The site considered here on the bacterial ATP synthase epsilon chain poses a mixed chemical problem: a binder must cover aromatic and aliphatic side chains on a set of β-strands while accommodating the polar and charged groups around them. A 66-residue minibinder addressed this surface with two helices. All structures and binding outcomes below were computed, and none was measured.

Target sequence: MRSFPLHIVSQDKEVLSTEVESVTIPTGEGEITVLYKHVPLFTKVTTGQLVYRTSGEEVSVVVSNGFANVAPSGAVTVLVDSGVLARDISVEKAEAAIQAAHETMKKTRDQRELLLAEASLRQAMMEVKVAQKTRKTRI

Starting binder, the first working design: MTRREFLQDVHRWFSRNLDAARGELARLTREARGRRGERAARNMQEFVDDFAAETARFARKVEEAQ

Here is the predicted structure of the unmutated complex.
């Protein structure tokens, strides 16, 4: 299968830049899979698991809300609020983030703070889920 | 790469793709046929609105960076 560039960028840093055979992106209308010579596309990214394949290996990335673009050149750029490779997830940190989000949601009266806490909770829960699945598969 | 240079690169990406997305919106609006065409144009308008807001947010982040 031919490959194309994939760039995943968070608001603070580049998460990865690599050549891939495919990428599956979580969107509000379901997952989309981009292969070599996919038509140009603009879409919103929802919190979830992004999966790309390179050299016959699948790699998972937990991503937050953001945007994705397939350029006319075939390059794919994904810009998200945050992104973490599944192999880099700290389950302990993700579980702590779940508890912190729950505490904020319990105590806050500010709707903006509540919405941010809910987004953080969704991200952290996805991280735990993906990390546990990765451990089972590798072992 | 400095934080300011990183944010400038992200903002340029937003700006280029906003221009491209506005072009696609204009095309969909001109070529809309039936409910499917009108829905596609409306969906693209909503995407462009959200994308433009985020582009503006990054412009402010660049201004605030050292």
């Amino acid at each position: 299968m031919r490959s194309f560039p994939l760039h995943i960028v968070s608001q603070d840093k580049e998460v990865l830049s690599t050549e891939v055979e495919s990428v599956t992106i979580p969107t509000g209308e379901g997952e989309i899979t981009v292969l070599y010579k996919h038509v140009p596309l603009f879409t919103k990214v929802t919190t979830g698991q992004l999966v790309y394949r390179t050299s016959g290996e699948e790699v998972s990335v937990v991503v937050s809300n953001g945007f994705a673009n397939v350029a006319p050149s075939g390059a794919v750029t994904v810009l998200v609020d945050s992104g973490v490779l599944a192999r880099d997830i700290s389950v302990e940190k993700a579980e702590a983030a779940i508890q912190a989000a729950h505490e904020t949601m319990k105590k806050t009266r500010d709707q903006r703070e509540l919405l941010l806490a809910e987004a953080s909770l969704r991200q952290a829960m996805m991280e735990v889920k993906v990390a546990q699945k990765t451990r089972k598969t590798r072992i | 790469m400095t934080r300011r240079e990183f944010l400038q690169d992200v903002h340029r990406w937003f700006s280029r793709n906003l221009d491209a997305a506005r072009g696609e919106l204009a095309r969909l609006t001109r070529e809309a046929r039936g409910r499917r065409g009108e829905r596609a144009a409306r969906n693209m308008q909503e995407f462009v609105d959200d994308f433009a807001a985020e582009t503006a947010r990054f412009a402010r982040k660049v201004e605030e960076a050292q």

## Candidate 1: W13N

Binder Trp13, on helix 1, rested against target Asn69, Thr77 and Leu79. The W13N variant was predicted to be a worse binder than the working design. It could not be placed reliably, but a small amide probably cannot replace the indole's broad surface.

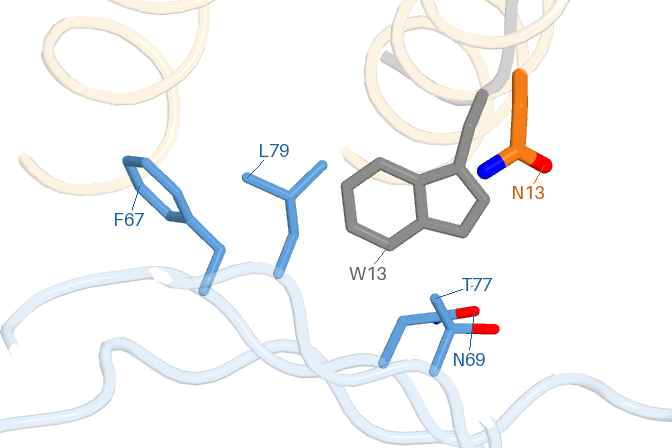
W13N overlaid on the earlier pose, with the old side chain gray, the new one orange, and target Phe67, Asn69, Thr77 and Leu79 blue. Here and below, any dashes link polar atoms that lie close in one sampled model; the text counts only contacts that most of the models share.

## Candidate 2: F6Y/D50A

Binder Phe6 (helix 1) touched target Val9, Asp12 and Lys13, while Asp50 (helix 2) formed a salt bridge with target Lys44. Predicted binding deteriorated after F6Y/D50A. No dependable pose emerged; alanine cannot keep the salt bridge, although neither edit was isolated.

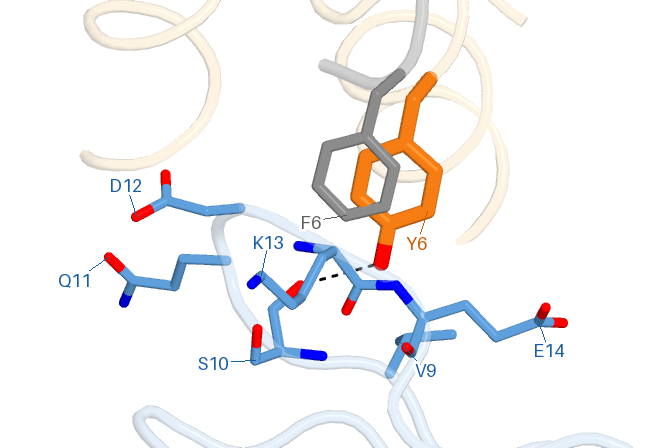
F6Y beside target residues Val9 to Glu14.

## Candidate 3: F6R/F14Y

Phe6 was replaced again, together with helix 1 residue Phe14, which lay against target Phe67 and Leu79. The F6R/F14Y mutant was expected to bind far more avidly and became the working design.

Arg6 hydrogen-bonded to the backbone of target Asp12 and touched Lys13, while Tyr14 retained target Leu79. Binder Val10 gained target Val9, Gln11 and Lys13, whereas binder Trp13, Asn17 and Arg57 lost interactions with Leu79, Phe42 and Gln11, respectively. Arginine may suit the polar loop, but the gain belonged to the pair, which apparently reseated helix 1.

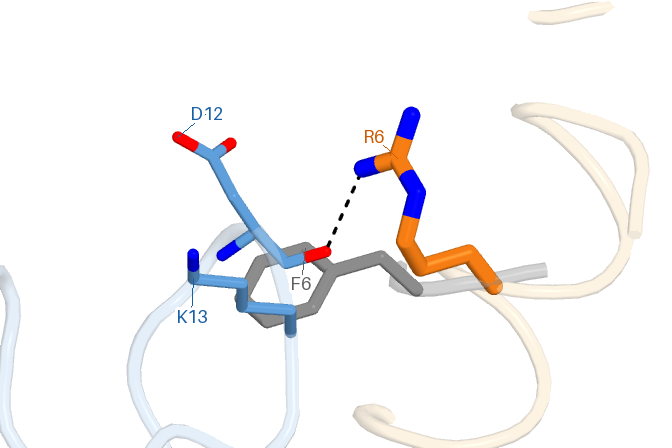
F6R near target Asp12 and Lys13, with the old binder overlaid on the new pose.

## Candidate 4: N17H

Binder Asn17, on helix 1, hydrogen-bonded to target Asn69 and touched Thr77 and Leu79. The N17H variant was modelled to be about as good a binder as the working design and was not kept. His17 touched Asn69 and hydrogen-bonded to Thr77, plausibly an even exchange.

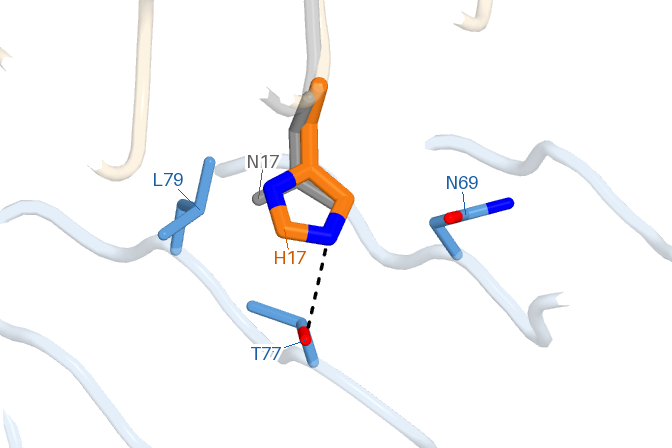
N17H with target Asn69, Thr77 and Leu79.

## Candidate 5: R57V

Binder Arg57, on helix 2, only grazed target Gln11 and Asp81. Computed binding deteriorated after R57V. Val57 made no lasting contact, and binder Glu54 lost its hydrogen bond to Gln11. That bond had also vanished harmlessly in candidate 4, so losing positive charge near Asp81 may have mattered more.

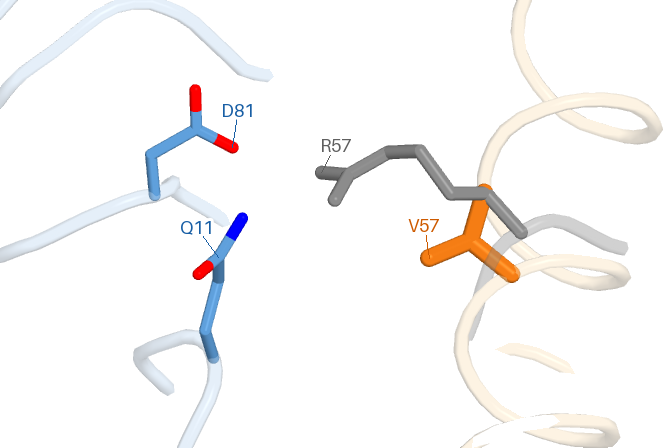
R57V with target Gln11 and Asp81.

## Candidate 6: D50L

Binder Asp50 lay against target Phe67 and its salt-bridge partner, Lys44. The D50L mutant was expected to bind far less avidly than the working design. Its pose was uncertain, but leucine presumably left the lysine's charge unpaired, consistent with candidate 2.

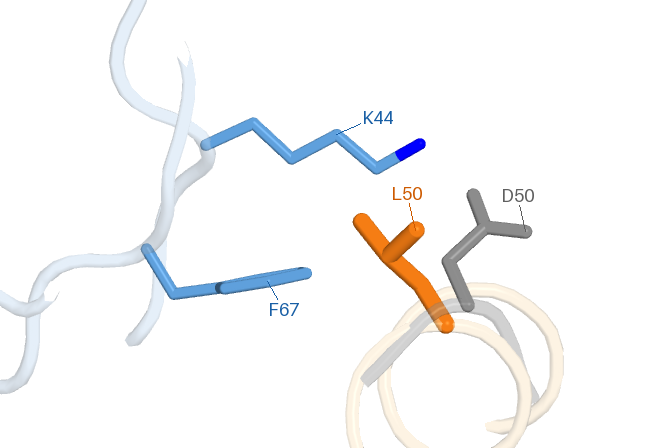
D50L overlaid on the earlier pose, beside target Lys44 and Phe67.

## Candidate 7: F47M

Binder Phe47, on helix 2, spanned target Phe42, Thr43, Lys44 and Phe67. The F47M variant was predicted to be a worse binder. Met47 kept the first three contacts but missed Phe67, and packing around Phe42 rearranged. A flexible thioether probably bridges the two target rings less well than phenylalanine.

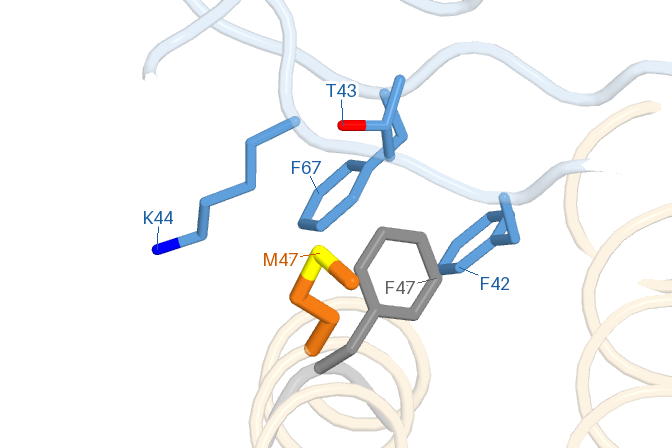
F47M among target Phe42, Thr43, Lys44 and Phe67.

## Candidate 8: E54Y

Binder Glu54, on helix 2, hydrogen-bonded to target Gln11 and touched Phe67, but sat near the like charge of Asp81. Modelled binding remained comparable after E54Y, which was not kept. Tyr54 touched all three and hydrogen-bonded to Gln11 and Asp81, while binder Tyr14 bonded to the backbone of target Val80. These added contacts left the unchanged outcome unexplained.

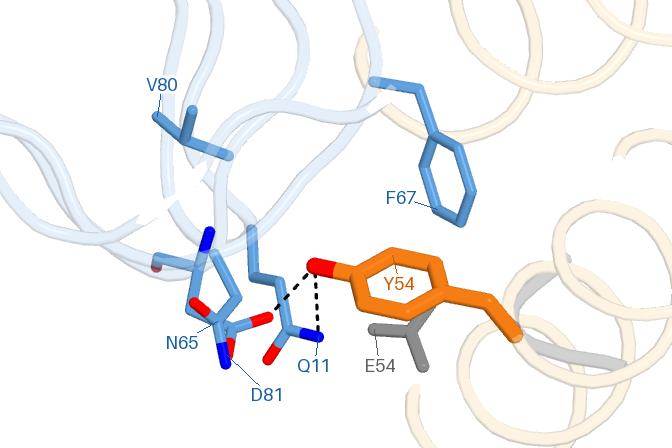
E54Y with target Gln11, Asn65, Phe67, Val80 and Asp81.

## Candidate 9: A20I/F58K

Binder Ala20 (helix 1) touched target Phe42, and binder Phe58 (helix 2) touched Gln11. The A20I/F58K mutant was expected to bind much as the working design did and was set aside. Both contacts persisted, and Lys58 added a salt bridge to target Asp81, perhaps offset by the loss of binder Glu54's hydrogen bond to Gln11.

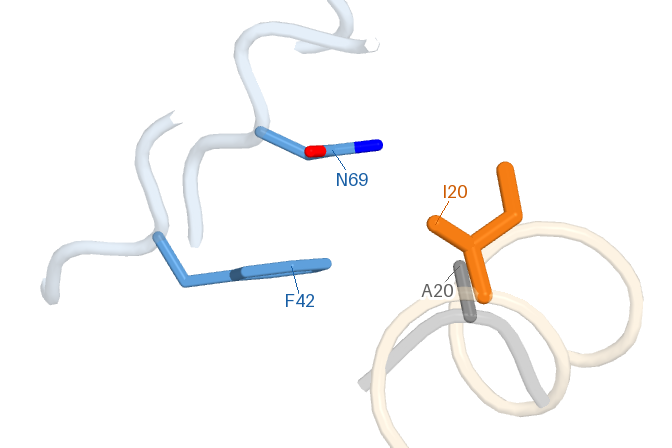
A20I with target Phe42 and Asn69.

## Candidate 10: E54L

Leucine replaced binder Glu54 beside target Gln11, Phe67 and Asp81. The E54L variant was computed to be a worse binder. Leu54 touched only Phe67, and binder Tyr14 again bonded to target Val80. Relief of charge repulsion apparently did not make up for the lost Gln11 bond or an awkward fit.

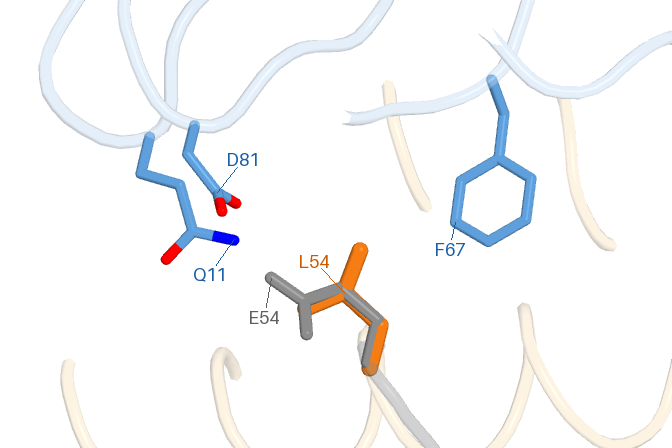
E54L with target Gln11, Phe67 and Asp81.

## Candidate 11: E54V

Valine next replaced the same glutamate, which bonded to target Gln11 and lay against Phe67. Predicted binding improved after E54V, giving a new working design. Val54 touched Phe67, and binder Tyr14 bonded to the Val80 backbone, just as with leucine, so the contacts did not explain the difference. Compact valine may have removed the repulsion while fitting more easily.

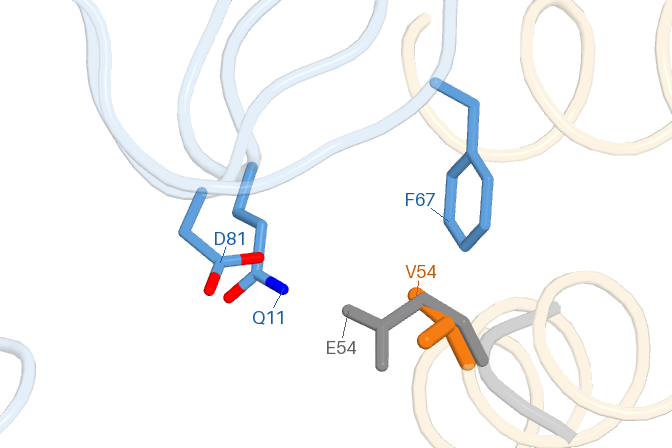
E54V with target Gln11, Phe67 and Asp81.

## Candidate 12: A20V/F51I

Binder Ala20 met target Phe42, while Phe51, on helix 2, covered target Phe67 and Leu79. The A20V/F51I mutant was expected to bind far less avidly. Val20 kept Phe42, but Ile51 lost Leu79. Binder Tyr14 also lost its bond to Val80, and binder Lys61 its salt bridge to Asp12. Since candidate 9 had tolerated a larger residue at position 20, the missing ring was the likelier cause, though it was not isolated.

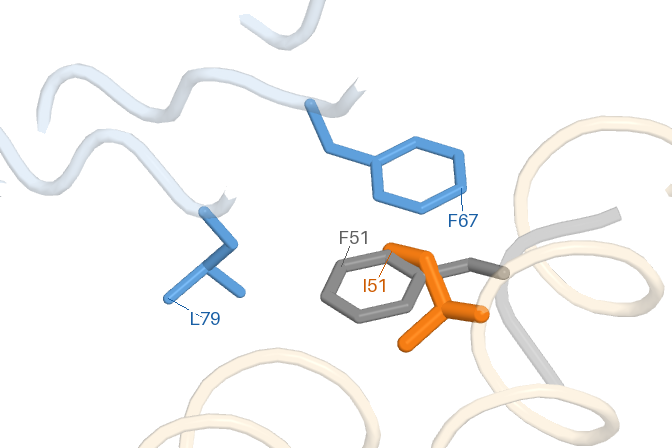
F51I with target Phe67 and Leu79.

## Candidate 13: F58I

Binder Phe58 touched only target Gln11. The F58I variant was predicted to be a better binder and became the working design. Ile58 kept that contact and added none, leaving the reason unclear; a smaller aliphatic group may sit more comfortably against the loop.

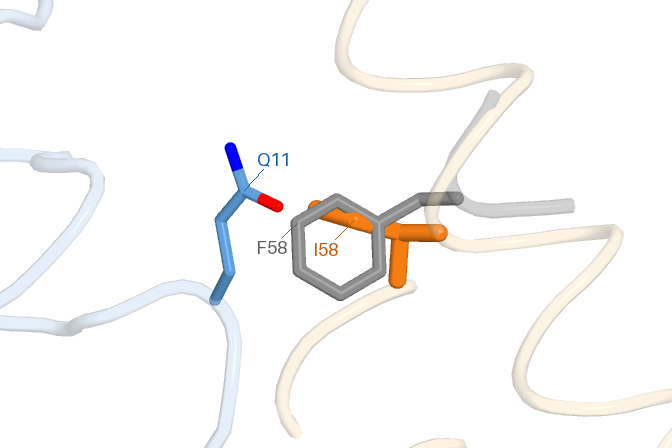
F58I beside target Gln11.

## Candidate 14: V10H

Binder Val10, on helix 1, nestled among target Val9, Gln11 and Lys13. Modelled binding deteriorated sharply after V10H. No reliable pose was obtained; the larger, polar imidazole probably could not fit the space.

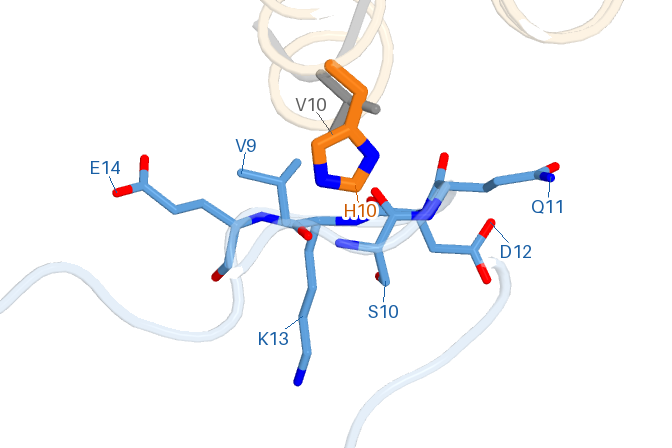
V10H overlaid on the earlier pose, beside target residues Val9 to Glu14.

## Candidate 15: N17L/I58Q

Binder Asn17 hydrogen-bonded to target Asn69, and binder Ile58 touched Gln11. The N17L/I58Q mutant was expected to bind about as avidly as the working design and was not kept. Leu17 contacted target Phe42, Asn69, Thr77 and Leu79, while Gln58 bonded to the Gln11 backbone. Binder Tyr14 and Arg57 gained polar contacts, but Trp13 lost its packing against target Glu14. Gains and losses may have cancelled.

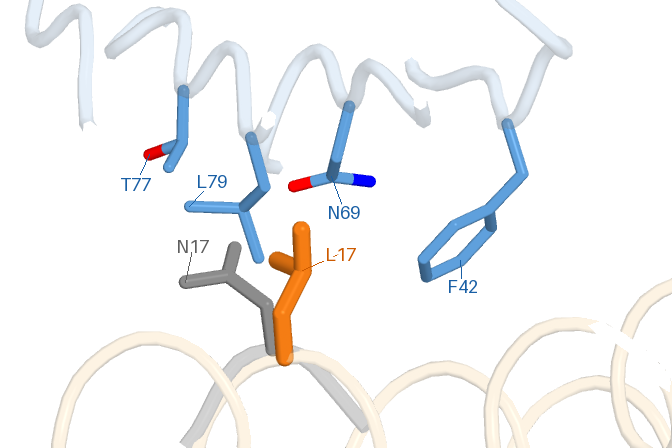
N17L with target Phe42, Asn69, Thr77 and Leu79.

## Candidate 16: A21S

Binder Ala21, on helix 1, touched target Phe42. The A21S variant was computed to be a similarly good binder, and alanine was retained. Ser21 preserved the contact, probably because it is nearly as small.

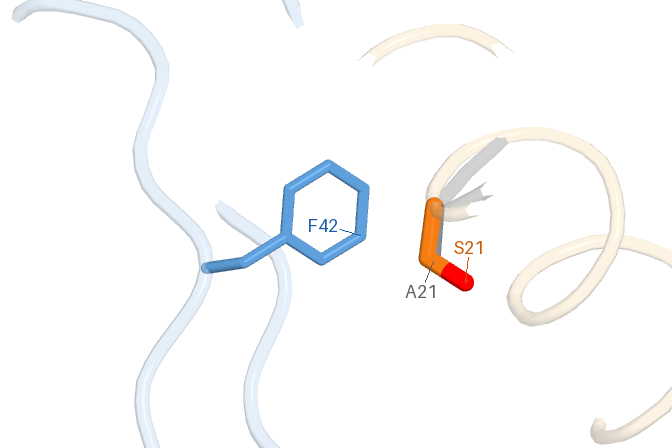
A21S beside target Phe42.

## Candidate 17: Y14F/E24G

Binder Tyr14 touched target Leu79 and bonded to the Val80 backbone, while Glu24, also on helix 1, touched target Phe42. Predicted binding remained comparable after Y14F/E24G, which was not kept. Phe14 lay against target Gln11 and Leu79, and Gly24 made no persistent contact. Neither the hydroxyl nor the glutamate appeared essential.

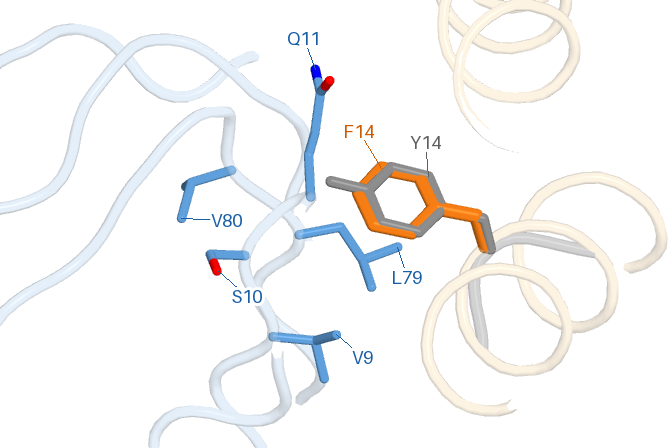
Y14F with target Val9, Ser10, Gln11, Leu79 and Val80.

## The final design and the target's preferences

The best design overall was candidate 13, carrying F6R/F14Y/E54V/F58I. It had a confidently modelled interface and was predicted to bind far better than the start.

Final sequence: MTRRERLQDVHRWYSRNLDAARGELARLTREARGRRGERAARNMQEFVDDFAAVTARIARKVEEAQ

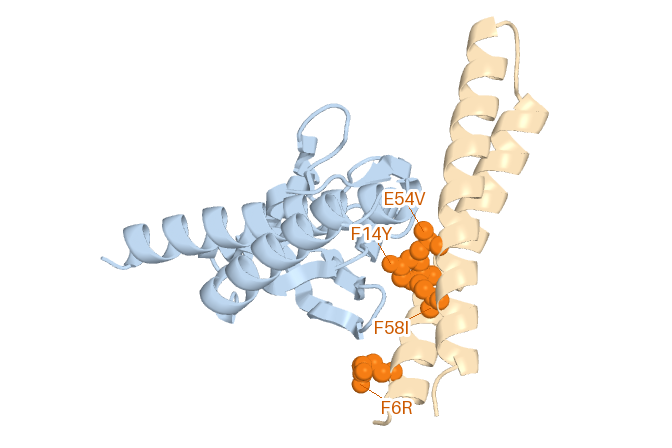
The final complex, with the target pale blue, the binder pale orange and the side chains differing from the start as orange spheres.

The predictions favored an aromatic core, with binder Phe47 and Phe51 covering target Phe42, Phe67 and Leu79, Trp13 against target His7, Val9, Glu14 and Thr77, and tyrosine or phenylalanine at binder position 14. Around the target's Gln11 loop, they favored β-branched binder residues (Val10, Val54 and Ile58), along with Arg6, which was tested only together with F14Y at its introduction. They also favored complementary charges, with binder Asp50 facing target Lys44 and binder Arg57 near Asp81.

Binder positions 17, 21 and 24 tolerated the substitutions tried, and extra hydrogen bonds did not reliably improve predicted binding. The changes to avoid, by these predictions, were removing the rings at binder positions 13, 47 and probably 51, neutralizing positions 50 or 57, and placing histidine at 10 or leucine at 54.